# Swapping residues in a minibinder for an OmpH family protein

The target is an OmpH family outer membrane protein from Spirochaetota.

Target sequence: MKKITAALIFLVSAAFFAGAEQLTRVGVIDLSAIVSSYFKESQAWREVDDMSQQFEAEKQSILNEIDQLEYRKIDARNRGNDNEALRLDNEIFNRKNYLQEFTRIKSSQISKKKDSLLESPTFLAELLTEIQYIAETKGFSLILRSKDPDLLWWNQEVDVTNDVLKRLREKSGKR

Starting binder sequence: MSPPSRRRRLRRRLRRLRIMLRIAIVLMADPGIDPDEKEWIRRLAYEIIRLIRETERELREAS

Here is the predicted structure of the unmutated complex.
């Protein structure tokens, strides 16, 4: 009887401890804030933007040059100077052909630069790695996005946005 | 690498790629993402889809 009673108490106690659960901890992250910070700080994307701006400026310069040549051609024709009008027509043709080749080459270079940045989804892979690292380090079981419309409130202690951003900056070697 | 070990690695890679794609989809729907950022994320999503299809093919070949 005493051994059976002790065994029952032990079994009930063990079941109670086995049923004691750790609280599921939920973290939150602002994904768009991370992307905006990364995008603003990305040297490679700034280089693409600079290439694009330089391309548009040069394209506009060539277009303006063509417009001036067109105006001069019309003026030469109005004066009856057919030789000058023909010369300007040839120059316009050459500049338009140059513009076409310049546009094709530069658009391809910019597209290839963009594609090399996207050849591997390194940012999203690194982001996921750092989310997992921070969650494991802080004991979170799952991470939700803080901009979920069903999330009305959270404690700042469970917001991992800045922790993940800090690690992404450190791993990328960003300035 | 043995076939069971390679298959396990491919399944882990596939799971990670699918989570990455989910993150990209959520970001593209986020009103806090501006058009240039959205276009960048969209391009990453296409690359992830390509990698998912490749990984699925490799997994079929490893089985």

All structures and outcomes here are computed predictions, with no experiment to confirm them.

## W40F and E47F

On the binder's second helix, W40 lies against target V35, Y38, F39, W45, L118 and F123, while E47 only grazes target L118 and E119. What happens when both become phenylalanine?

Predicted binding is reduced, so the starting binder remains the parent sequence. F40 keeps only target F39, W45 and L118, and F47 finds no lasting partner. Either swap could be responsible, since they arrive together.

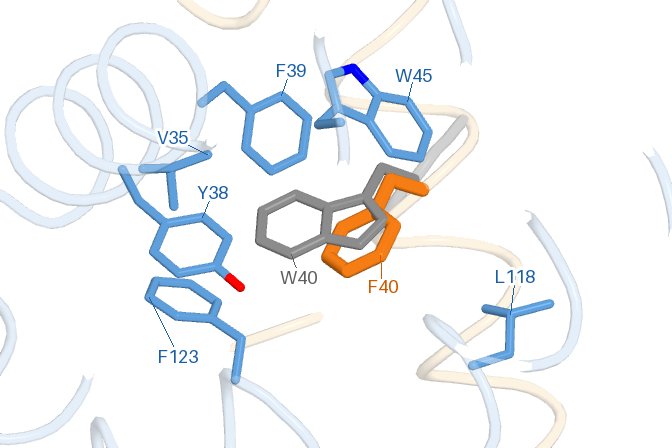
W40F beside target V35, F39, W45, L118 and F123, with the old side chain gray, the new one orange and target residues blue. The close-ups each come from a single predicted structure, whose polar contacts are dashed; a bond that most other predictions lack is treated as absent in the text.

## M20F and I41F

Binder M20, on the first helix, touches target P121, L124 and A125, and I41, on the second, touches target V35. Do phenylalanines suit these nonpolar spots?

Predicted binding is greatly reduced, and both swaps are dropped. The rings keep those contacts, F20 adds target L128, and binder D30 pairs with target K147. However, binder R16 loses its hydrogen bonds to target T129 and the A125 backbone. The extra bulk may push the binder into a poorer position.

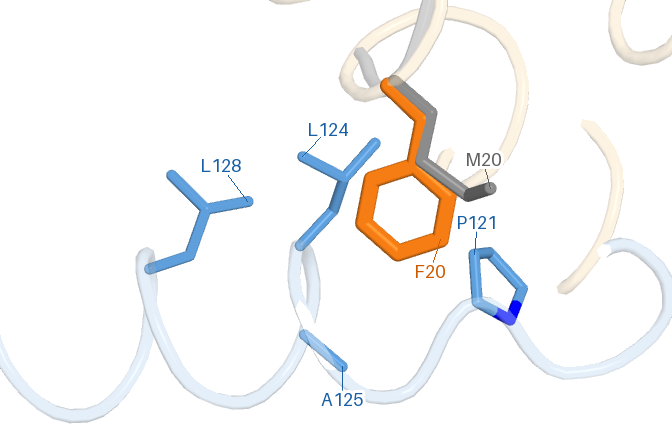
M20F near target P121, L124, A125 and L128, with the old binder laid onto the new pose.

## I33L and E37I

I33, in the binder's loop, meets target S32 and V35. E37, on the second helix, touches target V35 and F39 and hydrogen-bonds to S36. How does a design with leucine at 33 and isoleucine at 37 fare?

Predicted binding is improved, and this design becomes the parent sequence. L33 keeps target S32, while I37 rests against target F39 and W45. Salt bridges also form from binder D30 to target K147 and from binder D36 to target K114. Isoleucine plausibly suits the aromatic patch better than a charged glutamate, though neither swap can be credited alone.

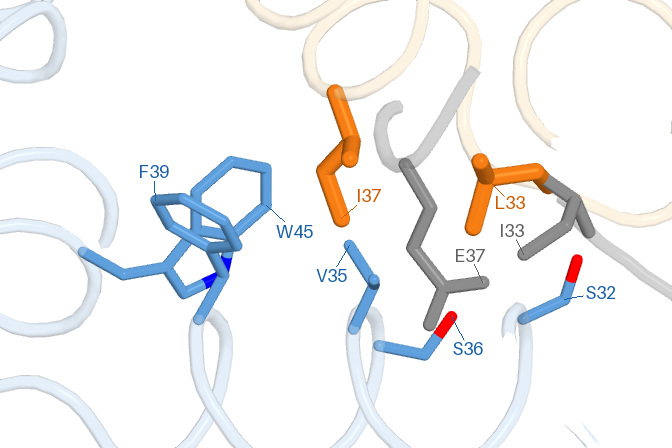
E37I and I33L among target S32, V35, S36, F39 and W45.

## L27D

Binder L27, on the first helix, nestles against target L31, S32 and V35. Can aspartate, similarly branched but charged, take its place?

The swap greatly reduces predicted binding and is discarded. D27 retains only target L31, and binder W40 loses target F123. The likely cost is stripping water from a carboxylate on a mostly nonpolar surface that offers it no positive partner.

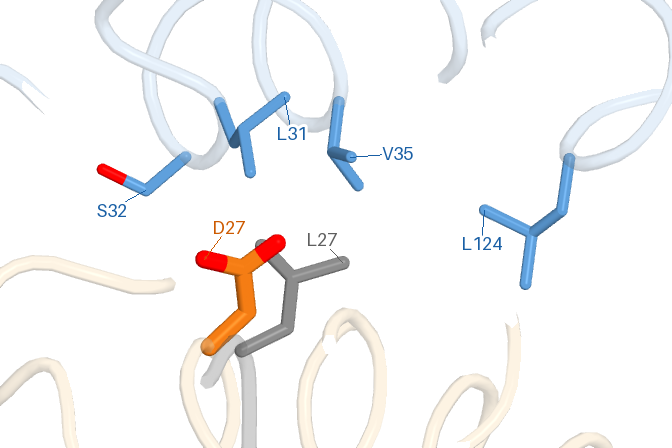
L27D with target L31, S32, V35 and L124.

## W40I

In the parent sequence, binder W40 now touches target F39, L117, L118 and F123 and hydrogen-bonds to the L117 backbone. What does the much smaller isoleucine do here?

It improves predicted binding, and the swap joins the parent sequence. I40 contacts target F39, W45 and L118. Nearby, binder L33 gains target S36, and binder I37 gains target S36 and K40. A compact aliphatic side chain may let this end of the helix settle more closely, outweighing the lost hydrogen bond.

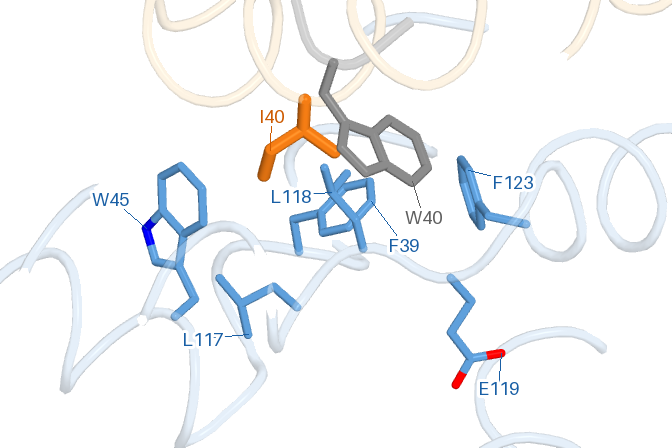
W40I amid target F39, W45, L117, L118 and F123.

## M20Q and I41M

Binder M20 now lies on target L124 and A125, while I41 just brushes target V35 and F123. What comes of glutamine at 20 and methionine at 41?

Predicted binding is essentially unchanged, so the parent sequence stays. Q20 keeps the old contacts and hydrogen-bonds to the target's A125 backbone, and M41 reaches target F39 and F123. Binder L33 loses target S36. Added contacts do not automatically mean a better prediction.

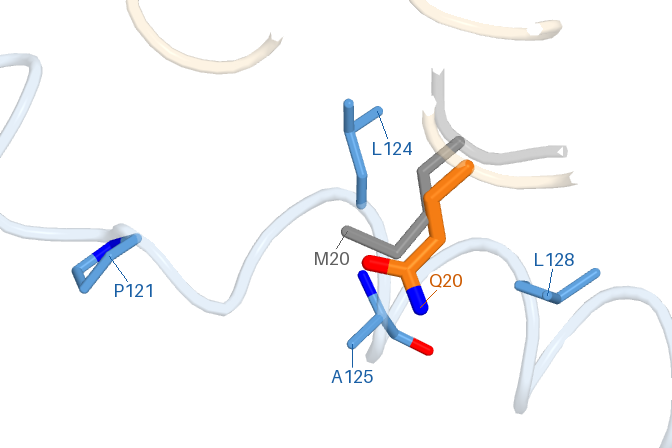
M20Q with target P121, L124, A125 and L128.

## I37K

Binder I37 sits among target S36, F39, K40 and W45. How does lysine fit there?

Predicted binding is reduced, and isoleucine stays. K37 still touches target S36 and F39 but leaves K40 and W45, and binder D34 loses its salt bridge to target K40. Repulsion between the lysines, along with poorer cover of the aromatic patch, is a reasonable explanation.

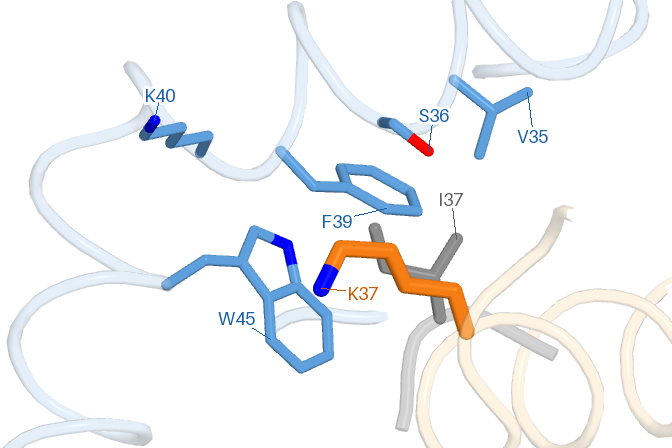
I37K beside target S36, F39, K40 and W45.

## D34W

From the binder's loop, D34 touches target W45 and forms a salt bridge with target K40. What if it becomes tryptophan?

This design shows reduced predicted binding and is set aside. W34 touches the same residues but cannot form the salt bridge, and binder I37 slips off target S36 and K40. The charge pair seems to be worth more here than a large aromatic surface.

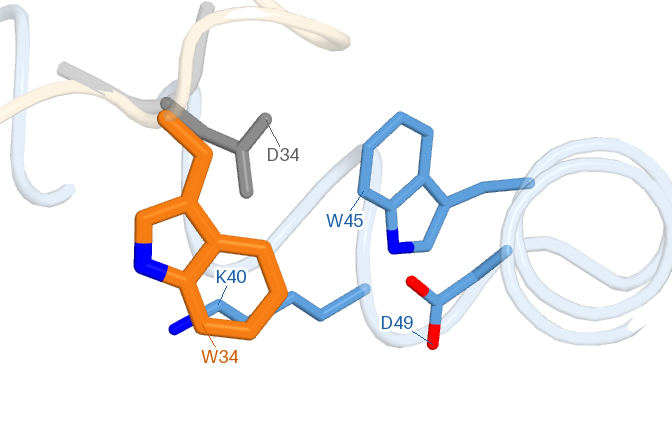
D34W near target K40, W45 and D49.

## I40H

Binder I40 leans on target F39, W45 and L118. Is histidine a match for these neighbors?

Predicted binding is reduced, so I40 is retained. H40 holds target F39 and L118 but loses W45, and binder I48 parts from target L124. A polar ring probably suits this greasy patch poorly. Isoleucine has also outperformed tryptophan here, which suggests that shape matters too.

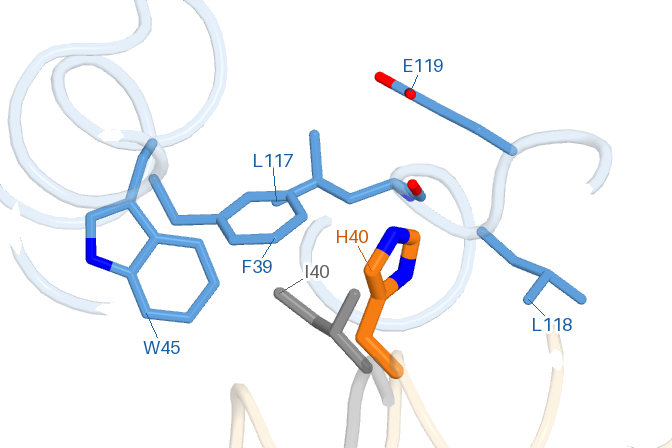
I40H among target F39, W45, L117, L118 and E119.

## V26A

On the first helix, binder V26 rests against target R145. What follows from trimming it to alanine?

The swap leaves predicted binding about the same and is not adopted. A26 still reaches target R145, and no other contacts shift, so valine's extra methyl groups appear to add little.

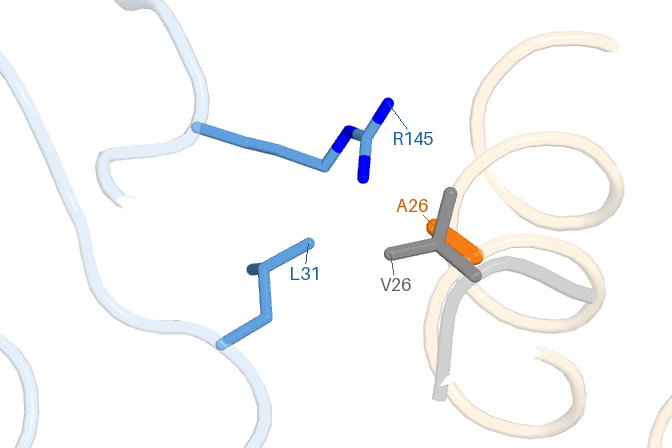
V26A with target L31 and R145.

## I41M and I48V

On the second helix, binder I41 skims target V35 and F123, and I48 touches target L124. What is the effect of a longer methionine at 41 and a shorter valine at 48?

Predicted binding holds about level, and the parent sequence stands. M41 engages target F39 and F123, while V48 hardly reaches target L124. A gain and a loss may cancel, or both may be minor.

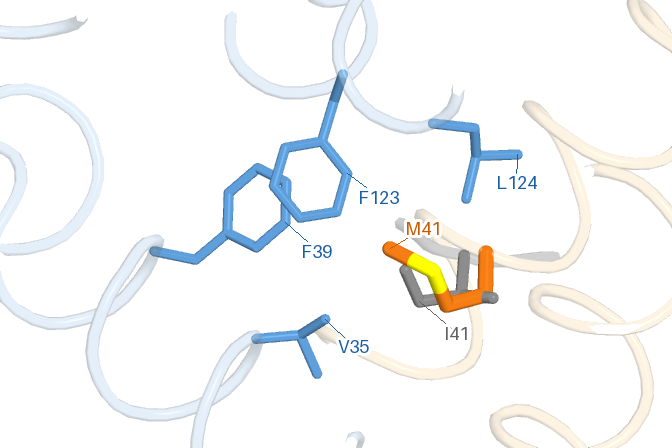
I41M beside target V35, F39, F123 and L124.

## R16I and L44F

Binder R16, on the first helix, lies along target L128 and hydrogen-bonds to T129 and the A125 backbone. L44, on the second, touches target L118, P121 and L124. How do isoleucine at 16 and phenylalanine at 44 compare?

Together they reduce predicted binding, and neither is kept. I16 makes only glancing contact with target L128, and F44 trades target L118 for S120. Losing arginine's reach and hydrogen bonds is a plausible cause, but the bulkier ring may contribute.

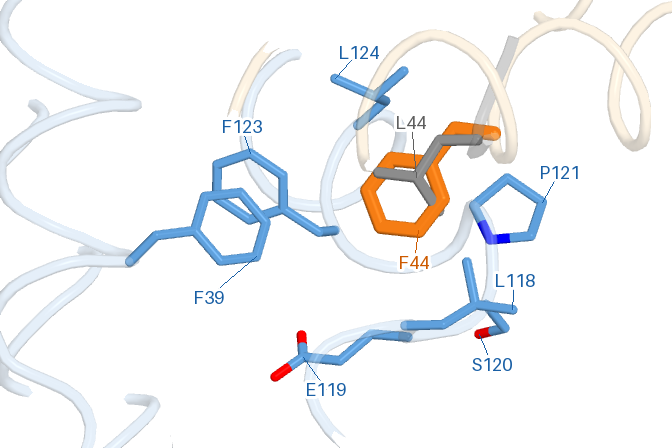
L44F near target L118, S120, P121 and L124.

## G32D

G32, in the binder's loop, has no consistent contact with the target. Does aspartate make a difference?

Predicted binding is effectively unchanged, and glycine remains. D32 forms a salt bridge with target K147, which already pairs with binder D30. Another acid for the same lysine may have little to add.

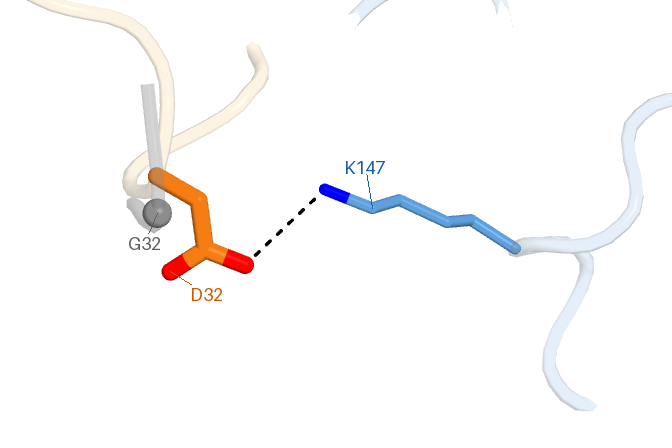
G32D with target K147.

## L33K

Binder L33 sits in the loop against target S32 and S36. How does lysine fare beside these serines?

Predicted binding is sharply reduced, and leucine stays. K33 keeps only target S32, and the losses spread: binder D34 fits less closely against target K40, binder I37 leaves target F39, and binder I48 leaves target L124. A nonpolar residue here may help seat the loop and the following helix.

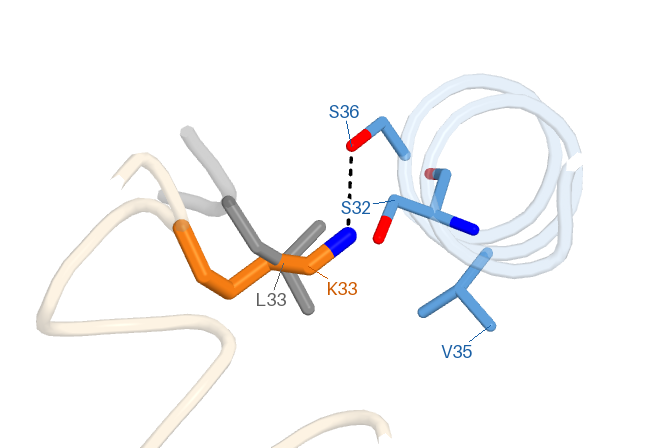
L33K beside target S32, V35 and S36.

## M20Q

Binder M20 contacts target L124 and A125. What does glutamine do without an accompanying swap at 41?

Predicted binding is about the same, so methionine is retained. Q20 touches the same residues, this time without the backbone hydrogen bond. The position seems to accept a flexible side chain of this size, whether polar or not.

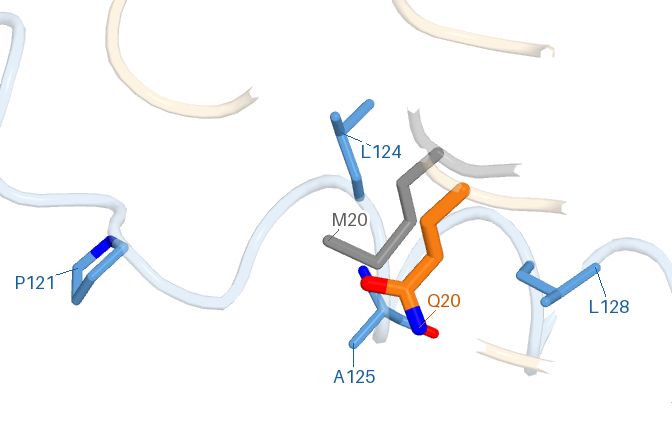
M20Q next to target P121, L124, A125 and L128.

## L51T

Binder L51, on the second helix, touches target P121 in the starting design but has no stable partner in the parent sequence. What does threonine change?

The design comes out with predicted binding roughly unchanged and is not carried forward. T51 also stays clear of the target, which probably explains the tolerance.

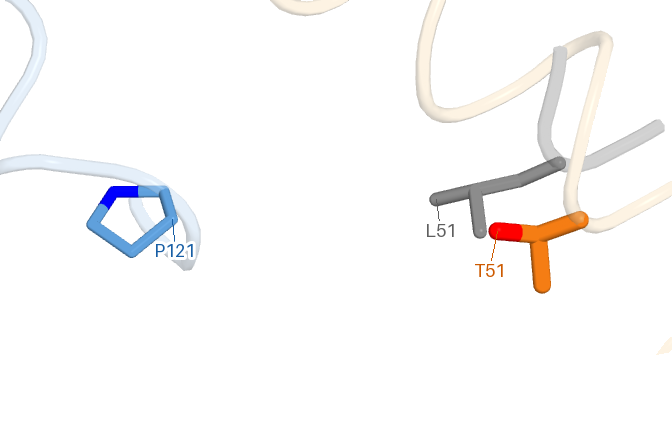
L51T with target P121.

## R22D and D36E

R22, on the binder's first helix, makes no regular target contact. D36, on the second, touches target W45 and forms a salt bridge with K114. What happens with aspartate at 22 and glutamate at 36?

Predicted binding is reduced, and both swaps are dropped. E36 preserves the old interactions and D22 stays off the target, though binder I48 loses target L124. The contacts do not clearly explain this result.

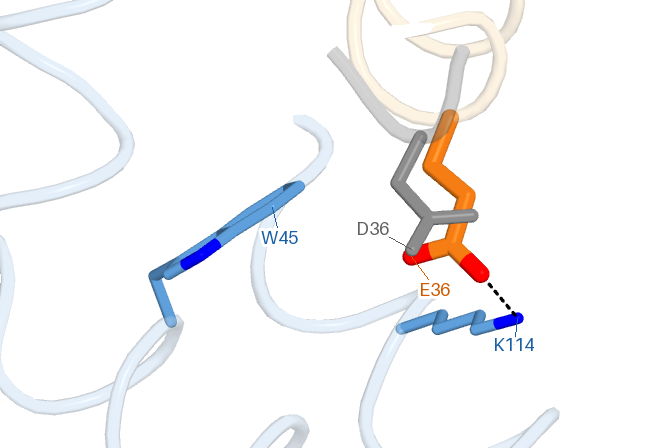
D36E beside target W45 and K114.

## G32D and A45K

Neither binder G32, in the loop, nor binder A45, on the second helix, steadily touches the target. What do aspartate at 32 and lysine at 45 bring?

They leave predicted binding essentially unchanged, and the parent sequence stands. D32 again pairs with target K147, binder K45 finds no partner, and binder L33 loses target S36. As before, the extra salt bridge brings no evident benefit.

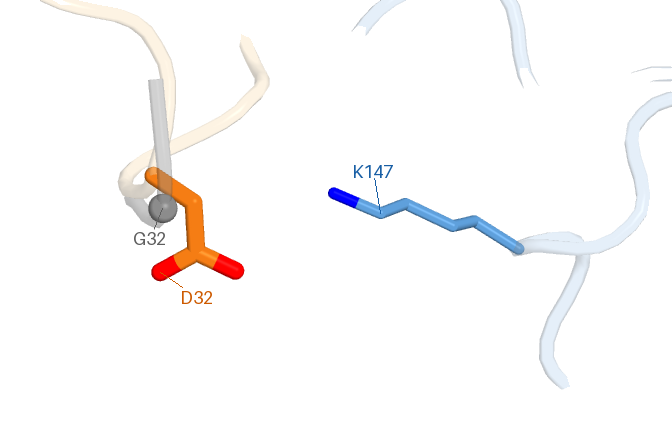
G32D near target K147.

## The final design and what the target favors

The best design carries I33L, E37I and W40I. Its predicted binding is greatly improved over the start, and its interface is modelled with confidence.

Final binder sequence: MSPPSRRRRLRRRLRRLRIMLRIAIVLMADPGLDPDIKEIIRRLAYEIIRLIRETERELREAS

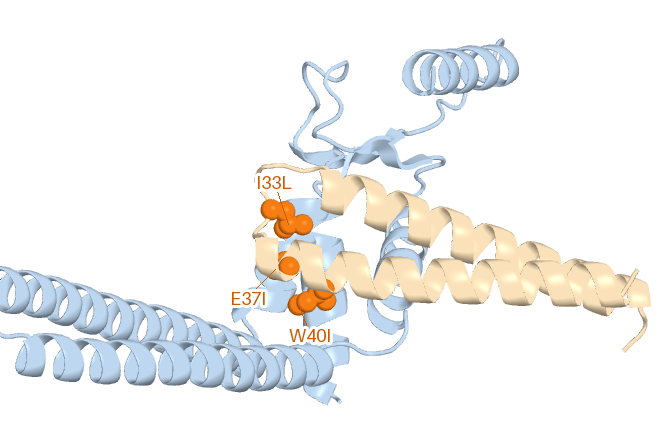
The whole final complex, with the target pale blue, the binder pale orange and side chains that differ from the start as orange spheres.

The predictions favor a core of medium-sized aliphatic side chains. Binder L27 covers target L31 and V35, binder L33 lies over target S32 and S36, and binder I37 and I40 share target F39 and W45. Binder I19, I23, L44 and I48 extend this nonpolar face across target L31, L118, P121, L124 and L128, though none is tested alone.

Around that core, the favored design offers complementary polar groups. Binder D30, D34 and D36 pair with target K147, K40 and K114, respectively, binder R43 pairs with target D115, and binder R16 hydrogen-bonds to target A125 and T129. Of these, only D34 is supported by a single swap. The binder tolerates glutamine at 20, alanine at 26, aspartate at 32 and threonine at 51 without predicted gain.

The predictions argue most strongly against aspartate at binder position 27, lysine at 33, and paired phenylalanines at 20 and 41. They also disfavor lysine at 37, tryptophan in place of the acid at 34, and tryptophan or histidine in place of isoleucine at 40.